# Designing a minibinder against a bacterial DNA gyrase inhibitor

Target, a bacterial DNA gyrase inhibitor: MTDSKIETTSAAAYIFMRRTGAYGAENAALMESFKAWLRSRNLLEEDSVILGIAQDDPAVTPPERCRYDVCFLTDDCRKRFEGTFDPVSGNRIEYGTTGGGVYAVFTIEHSAHAVEQAWNNLFAELSKYRLTVDRSRPVVERYACTMVRNHLCEICVPIQQPAG

Starting binder: PTEEELKEFLKEFREFHHPFLREVDKIEKSSSSSSSSSSLSSSEKKILYDITIHMFRDFYKAKFGEDISKEEAELLFLMSQYSEMSAISF

In silico complex, binder last:
């Protein structure tokens, strides 16, 4: 069902749209709004990468303050898009960065069904490889356009580096 | 427990847990007294997280009659959060 690997990612810059509120189905609607905006600006290319990031830990954050970000990786965004609004959705375009770090990366089919099944099996995979989640960093859904064209996407679970 | 029972349990736990988080948030805002409505420190978040996991384990024992380890609770809670949070769209 899934391939997995250990990956160390570099810090990266992105532009994003954010929704604040209980995590749920509106996250997919936000992603569709963002993709529509990216298309309208002719920003999507074959090597583009879009991320979904649940920035707040629901274990310690009331649902009304949980932030979900849909992100477009790019090196040269800040001056061009800072303060911009998408008039169609009303969403603001903001600038952010990832800090990078070590992740367990799970490749899955790009479908809602496969994503649901992957989360159901996550426990066994992390235990099998004796990996500890790093709760100081968010889980990231990664949609590289090259992979999405092959019907794949990735779930990136932040992990603690082994001592040593 | 079945997947269906776990989903119902997680929904019930959230209904129990969300008011607690809102109360903690009110206390943080009032004790901060000024601009910082925001942040629990790293150490405060760690404490709150441990409380959440303790509440989850107690709730699980009350519902299903058996203990789970801290590690099992952490992974079940993580799994439940991400099964609800996916932004995948077509």
């Amino acid at each position: 069902m899934t391939d997995s690997k250990i990956e160390t990612t570099s810090a990266a810059a992105y532009i994003f749209m954010r929704r604040t509120g209980a995590y749920g189905a509106e996250n997919a609607a936000l992603m569709e709004s963002f993709k529509a905006w990216l298309r309208s600006r002719n920003l999507l290319e074959e090597d583009s990468v879009i991320l979904g990031i649940a920035q707040d830990d629901p274990a310690v954050t009331p649902p009304e303050r949980c932030r979900y970000d849909v992100c477009f990786l790019t090196d040269d965004c800040r001056k061009r898009f800072e303060g911009t609004f998408d008039p169609v959705s009303g969403n603001r375009i903001e600038y952010g960065t990832t800090g990078g770090g070590v992740y367990a990366v799970f490749t899955i089919e790009h479908s809602a069904h496969a994503v649901e099944q992957a989360w159901n099996n996550l426990f066994a995979e992390l235990s099998k490889y004796r990996l500890t989640v790093d709760r100081s960093r968010p889980v990231v859904e990664r949609y590289a356009c090259t992979m999405v064209r092959n019907h794949l996407c990735e779930i990136c679970v932040p992990i603690q580096q082994p001592a040593g | 427990p079945t997947e269906e029972e776990l989903k119902e349990f997680l929904k019930e736990f959230r209904e129990f847990h969300h008011p607690f988080l809102r109360e903690v948030d009110k206390i943080e805002k009032s004790s901060s007294s000024s601009s910082s409505s925001s942040s629990l420190s790293s150490s405060e978040k760690k404490i709150l997280y441990d409380i959440t996991i303790h509440m989850f384990r107690d709730f699980y024992k009350a519902k299903f009659g058996e203990d789970i380890s801290k590690e099992e609770a952490e992974l079940l809670f993580l799994m439940s959060q991400y099964s609800e949070m996916s932004a995948i769209s077509f």

Every structure and binding effect described here was computed, and none was measured.

## Round 1: F77Y, M79Q, F90N

In the binder's third helix, F77 rested on the target's A59 and M79 on its W119 and N120. The terminal F90 lay against target H110.

The binder bearing these substitutions was predicted to engage the target more tightly than the starting design, and became the parent. Y77 hydrogen-bonded to the backbone of target P58 and A59, and Q79 to that of N120, while N90 only grazed the target. Adding polar groups that found backbone partners may have outweighed the lost packing.

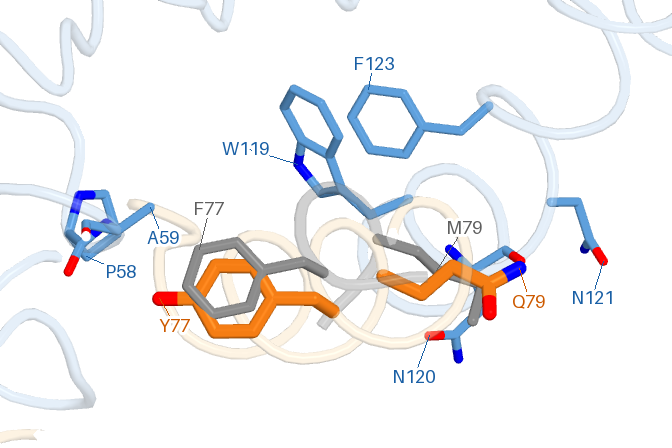
M79Q and F77Y near target P58, A59 and N120, with old side chains gray, new ones orange and target residues blue. These views use one predicted model apiece and draw its polar contacts as dashes; some don't hold up in repeat predictions, and the text doesn't count them.

## Round 2: K45R, Y49L, I88L, S89M

In helix 2, K45 touched the target's V60, and Y49 its A59 and R135. In the tail, I88 sat against target residues including V115 and Y143, while S89 brushed A28.

Modeling suggested that the binder lost affinity. R45 and L88 made broadly similar contacts and M89 settled on target A28, but L49 hardly reached its partners. Losing the tyrosine's broad ring was a plausible cost.

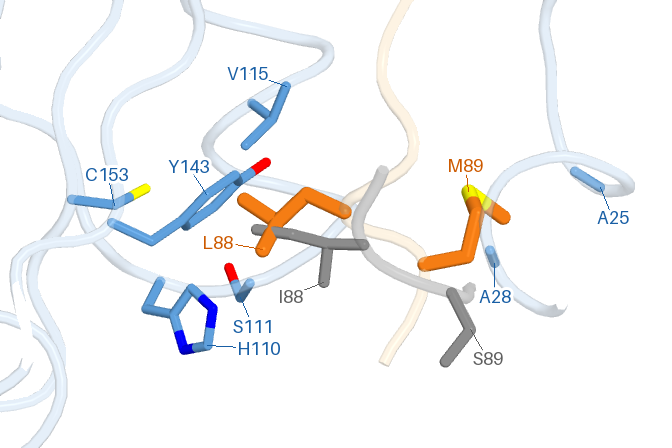
I88L and S89M near target A28, H110, V115 and Y143.

## Round 3: H18N, L75V, Q81A, S89N

H18, in helix 1, touched the target's P63. In helix 3, L75 met target F123 and Q81 met P58. The tail's S89 made only glancing contact.

According to the prediction, these substitutions made the binder better at holding the target, and it became the new parent. N18 kept its contact and N89 stayed peripheral. V75 added target A124, A81 added A59, and the binder's Y82 gained a hydrogen bond to target D57. Smaller side chains may have let helix 3 seat more closely.

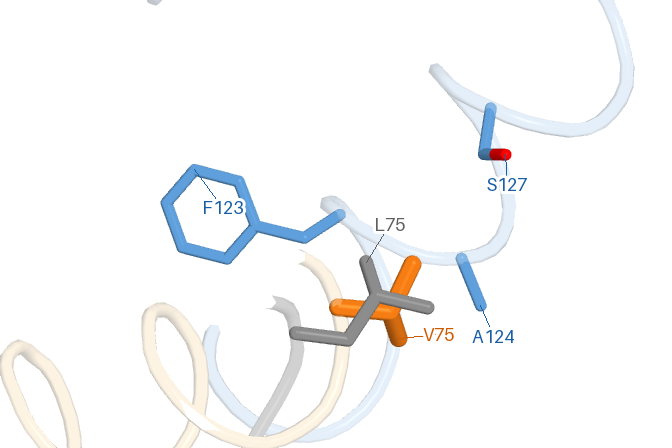
L75V beside target F123, A124 and S127.

## Round 4: S42P, L78P, Q79Y

S42, in helix 2, skimmed the target's S136. In helix 3, L78 leaned on target F123 and Q79 on N120.

This variant was predicted to engage the target far less tightly than the parent, with no reliable binding arrangement. Proline cannot donate a backbone hydrogen bond, so P78 may have disrupted helix 3.

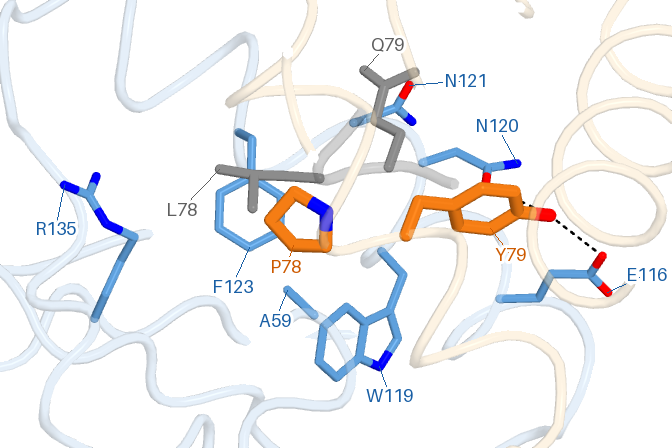
Q79Y and L78P near target W119, N120 and F123.

## Round 5: R22Q, E71Y, Y77L

R22, in helix 1, formed a salt bridge with the target's E64. In helix 3, E71 grazed target S127 and Y77 hydrogen-bonded to A59's backbone.

Modeled affinity fell. Q22 hydrogen-bonded to target E64 and Y71 reached F123, but L77 had no lasting contact. Giving up both the charge pair and the Y77 bond probably outweighed the gains.

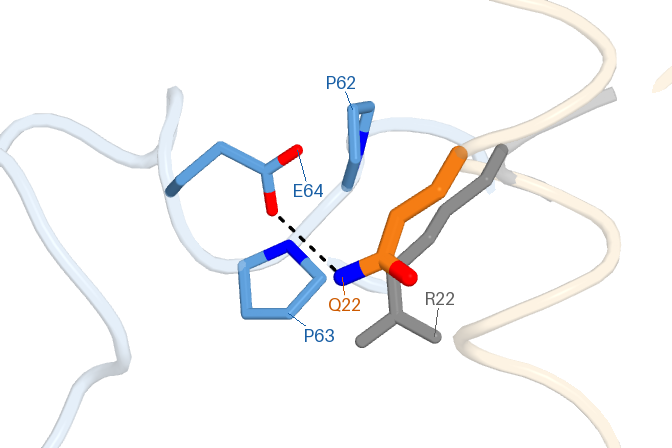
R22Q beside target P62, P63 and E64.

## Round 6: L21A, L78I, Y82S

L21, in helix 1, covered the target's V60 and P62. In helix 3, L78 touched target F123, while Y82 bonded to D57 and nestled among P58, W119, F123 and V139.

The prediction made this binder much worse at holding the target, and no placement was trustworthy. Alanine and serine likely left too much hydrophobic surface uncovered.

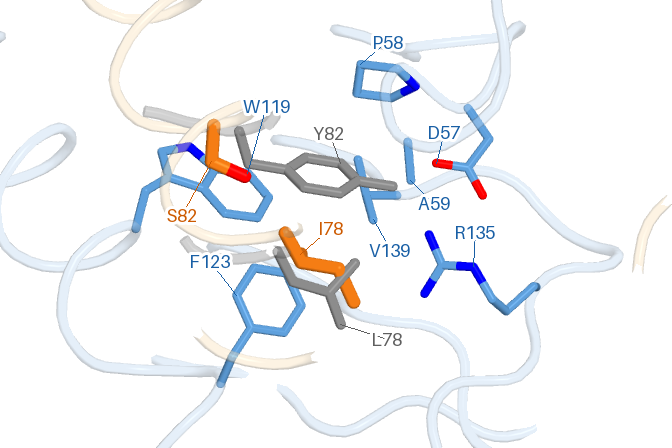
Y82S and L78I near target D57, W119 and F123, with the variant overlaid on the parent's pose.

## Round 7: Y77M, S86G, A87I

Y77 linked helix 3 to the backbone of target A59. In the tail, S86 made only light contacts and A87 fitted against target M31, Y68 and Y143.

The variant was expected to bind less tightly than the parent. M77 touched target A59 without the hydrogen bond, G86 stayed peripheral, and I87 met Y68 and E141 as the binder shifted. Isoleucine may have been too bulky for alanine's niche.

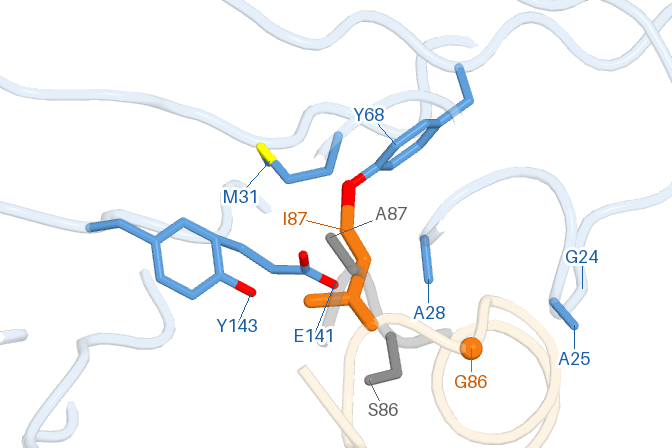
A87I and S86G near target M31, Y68, E141 and Y143.

## Round 8: R22Y, Y49E, V75F, N90F

Across the three helices, R22 paired with the target's E64, Y49 covered its A59, V60 and R135, and V75 met its F123 and A124. The terminal N90 brushed target A112.

Modeling suggested a large loss of affinity. E49 gained a salt bridge to target R135, F75 kept its partners, and F90 reached M31, H110 and Y143. However, Y22 could not pair charges with target E64, and the binder's Y82 and M85 lost hydrogen bonds. Those losses, plus Y49's packing, probably mattered more.

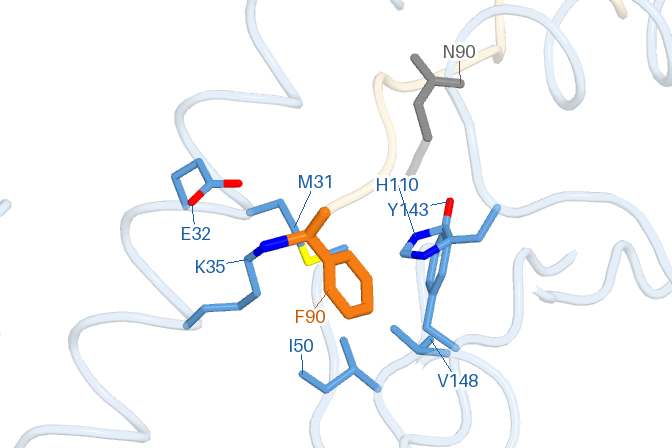
N90F near target M31, H110 and Y143, with the parent overlaid on the new pose.

## Round 9: L48R, A81V, E84K, A87V

L48, in helix 2, touched the target's V60, and A81, in helix 3, its P58 and A59. In the tail, E84 skimmed target Y23 and G24, while A87 faced M31, Y68 and Y143.

By prediction, the binder held the target less well. K84 paired with target E116 and V87 broadened its contacts, but V81 lost A59. R48 bonded to the backbone of target V60 yet approached R65, where like charges may have repelled.

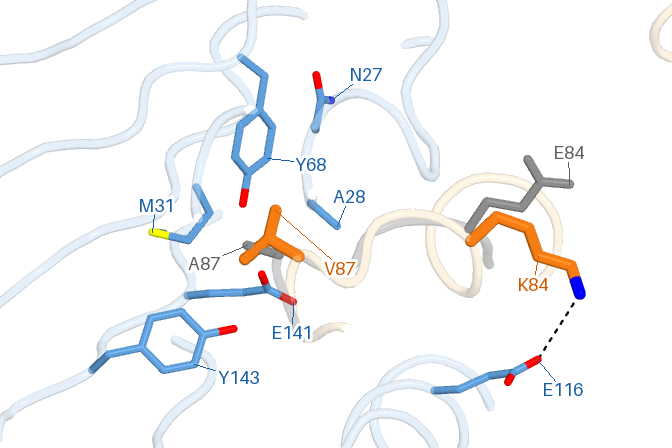
A87V and E84K near target M31, Y68, E116 and Y143.

## Round 10: L48A, Y77D, E84K, M85N

Helix residues L48 and Y77 met the target's V60 and A59, respectively. In the tail, E84 was peripheral, while M85 lay against target Y23, A54, Y68 and W119.

This binder was predicted to engage less tightly than the parent. A48 retained its contact, K84 remained peripheral, and D77 traded target A59 for a salt bridge with R135. N85 hydrogen-bonded to target N27 but packed only against Y23, suggesting that polar gains could not replace methionine's reach.

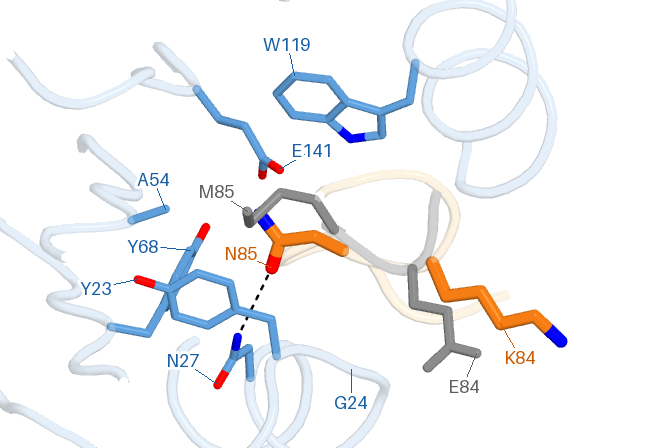
M85N and E84K near target Y23, N27, A54 and Y68.

## Round 11: L21F, S37D, S38R, Y49W

Helix residues L21 and Y49 both touched the target's V60. In the loop between them, S37 grazed target R65 and S38 had no steady partner.

The model indicated a drop in affinity. F21 spread across target A59 through P62, W49 kept tyrosine's partners, and neither D37 nor R38 engaged. The binder's R22 lost target P62, but the contacts offered no clear explanation.

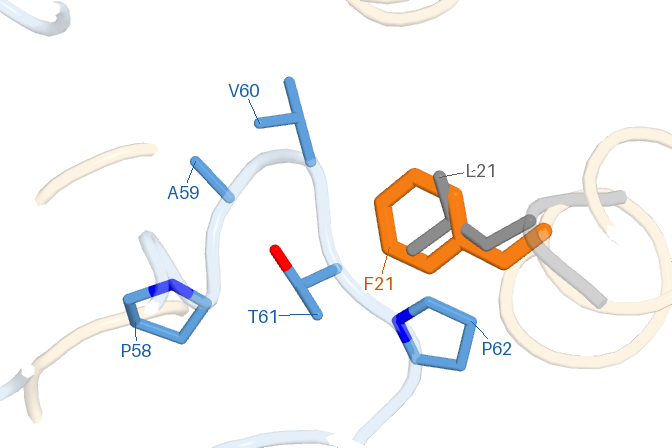
L21F beside target A59, V60, T61 and P62.

## Round 12: L21R, L78R, A81S, Y82K

L21, in helix 1, rested on the target's V60 and P62. Helix 3's L78, A81 and Y82 together covered target P58, A59, W119, F123 and V139.

These substitutions were predicted to make the binder far worse at holding the target, with no dependable complex. Placing positive charges against largely hydrophobic surfaces was the likely problem.

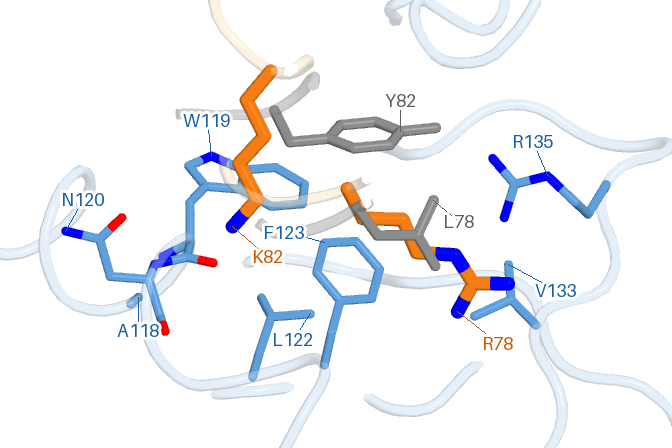
Y82K and L78R near target W119, F123 and R135, with the variant overlaid on the parent's pose.

## Round 13: Y49I, A81G, Y82W, M85I

Y49, in helix 2, and A81, in helix 3, both met the target's A59. Y82 bonded to target D57 and, like the tail's M85, touched W119.

Computed binding was far weaker than the parent's, and the binder's position was unresolved. Tryptophan lacks tyrosine's hydroxyl and glycine destabilizes helices, so either might have contributed.

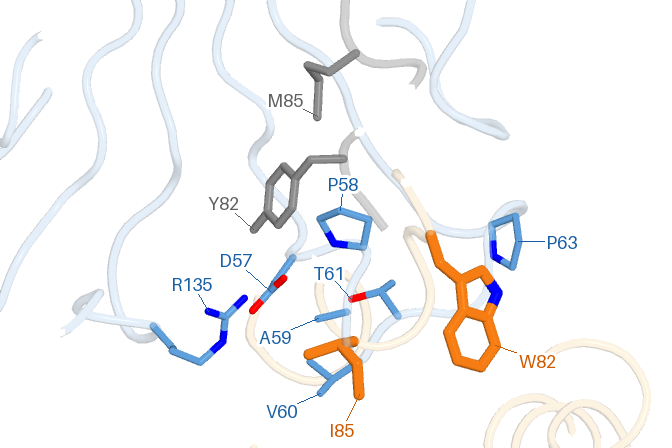
M85I and Y82W near target D57, P58 and A59, with the variant overlaid on the parent's pose.

## Round 14: K29E, E84S, A87Y

K29, in helix 1, brushed the target's R65. In the tail, E84 brushed target Y23 and G24, and A87 sat against M31, Y68 and Y143.

Modeling suggested that affinity declined. E29 found no stable partner, S84 stayed peripheral, and Y87 kept only target M31. The ring probably could not fit where alanine had.

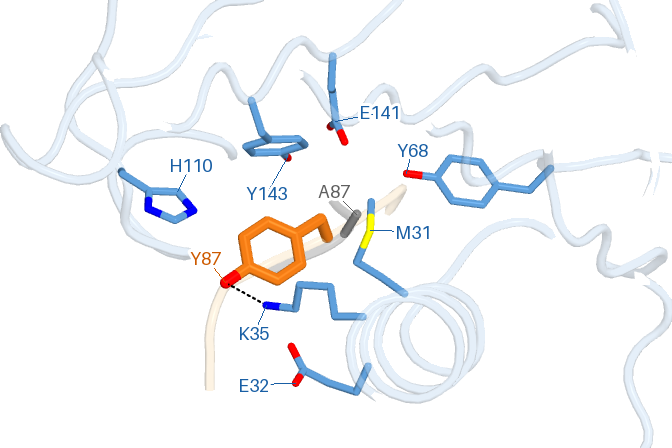
A87Y near target M31, Y68 and Y143.

## Round 15: E71I, S83M, M85I, I88M

Helix 3's E71 and S83 scarcely met the target. In the tail, M85 touched target Y23, A54, Y68 and W119, and I88 touched H110, S111, A112 and Y143.

According to the prediction, the binder's hold weakened. I71 and M83 added little. M88 reached target V115 and C153, but I85 lost Y68 and W119, and the binder shifted. Branched isoleucine may have fitted position 85 less well than long, flexible methionine.

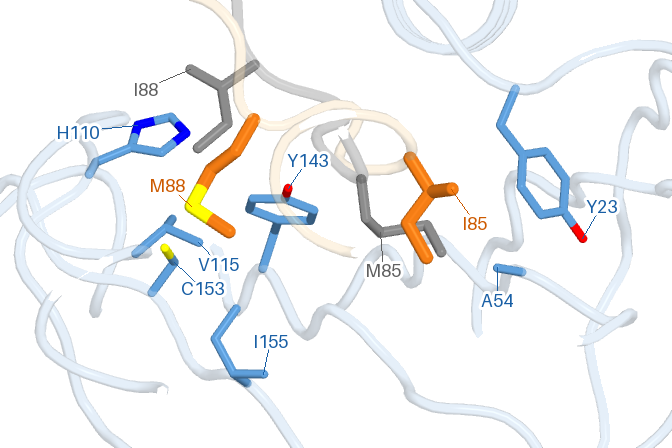
I88M and M85I near target Y23, A54, V115 and C153.

## Round 16: D25E, T52A, A81R, N89D

D25, in helix 1, paired with the target's R65, and A81, in helix 3, sat against its P58 and A59. Helix 2's T52 and the tail's N89 made faint contacts.

The variant was predicted to engage much less tightly than the parent. E25 kept its salt bridge, A52 stayed marginal, D89 touched target A28, and R81 paired with D57. Yet the binder's R22, Y49 and V75 each lost a contact, perhaps because arginine's bulk disturbed the seating.

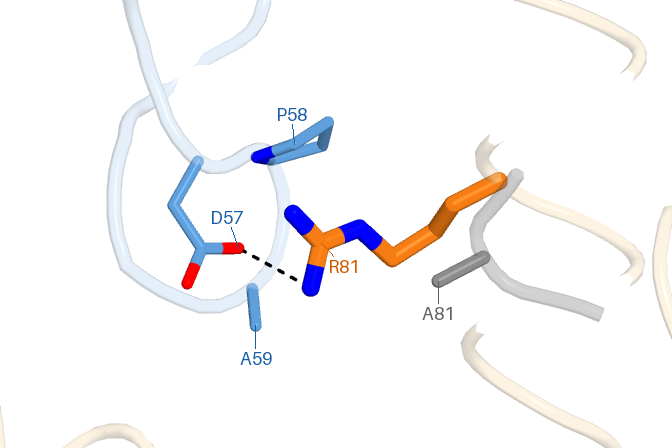
A81R beside target D57, P58 and A59.

## The final design

The best predicted binder came from round 3. It carried H18N, L75V, F77Y, M79Q, Q81A, S89N and F90N, and its modeled interface was confident.

Final binder: PTEEELKEFLKEFREFHNPFLREVDKIEKSSSSSSSSSSLSSSEKKILYDITIHMFRDFYKAKFGEDISKEEAEVLYLQSAYSEMSAINN

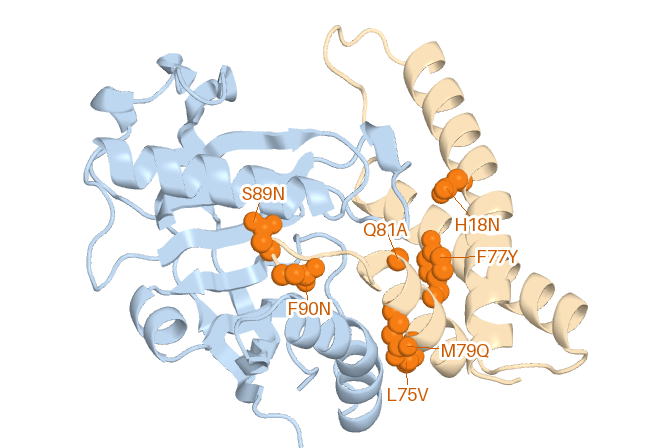
The final complex, with the target pale blue, the binder pale orange and side chains that differ from the start as orange spheres.

## What this target wants

Substitutions always came in groups, so individual preferences remain inferences.

The predictions favored a close-fitting helix 3. Binder Y77 and Y82 combined ring packing with hydrogen bonds to the target's A59 backbone and D57, respectively. L78 covered target F123, with small V75 and A81 and polar Q79 alongside. Every variant that replaced L78 or Y82 lost a reliable binding arrangement.

Along the target's A59 to R65 stretch, the models favored hydrophobic L21 and L48 and aromatic Y49 on the binder, with R22 and D25 complementing target E64 and R65. In the binder's tail, they favored flexible M85, small A87 and hydrophobic I88.

The predictions argued against proline or glycine within helix 3, charges on hydrophobic patches, and extra bulk at binder positions 81 and 87. New salt bridges did not rescue variants that gave up established packing.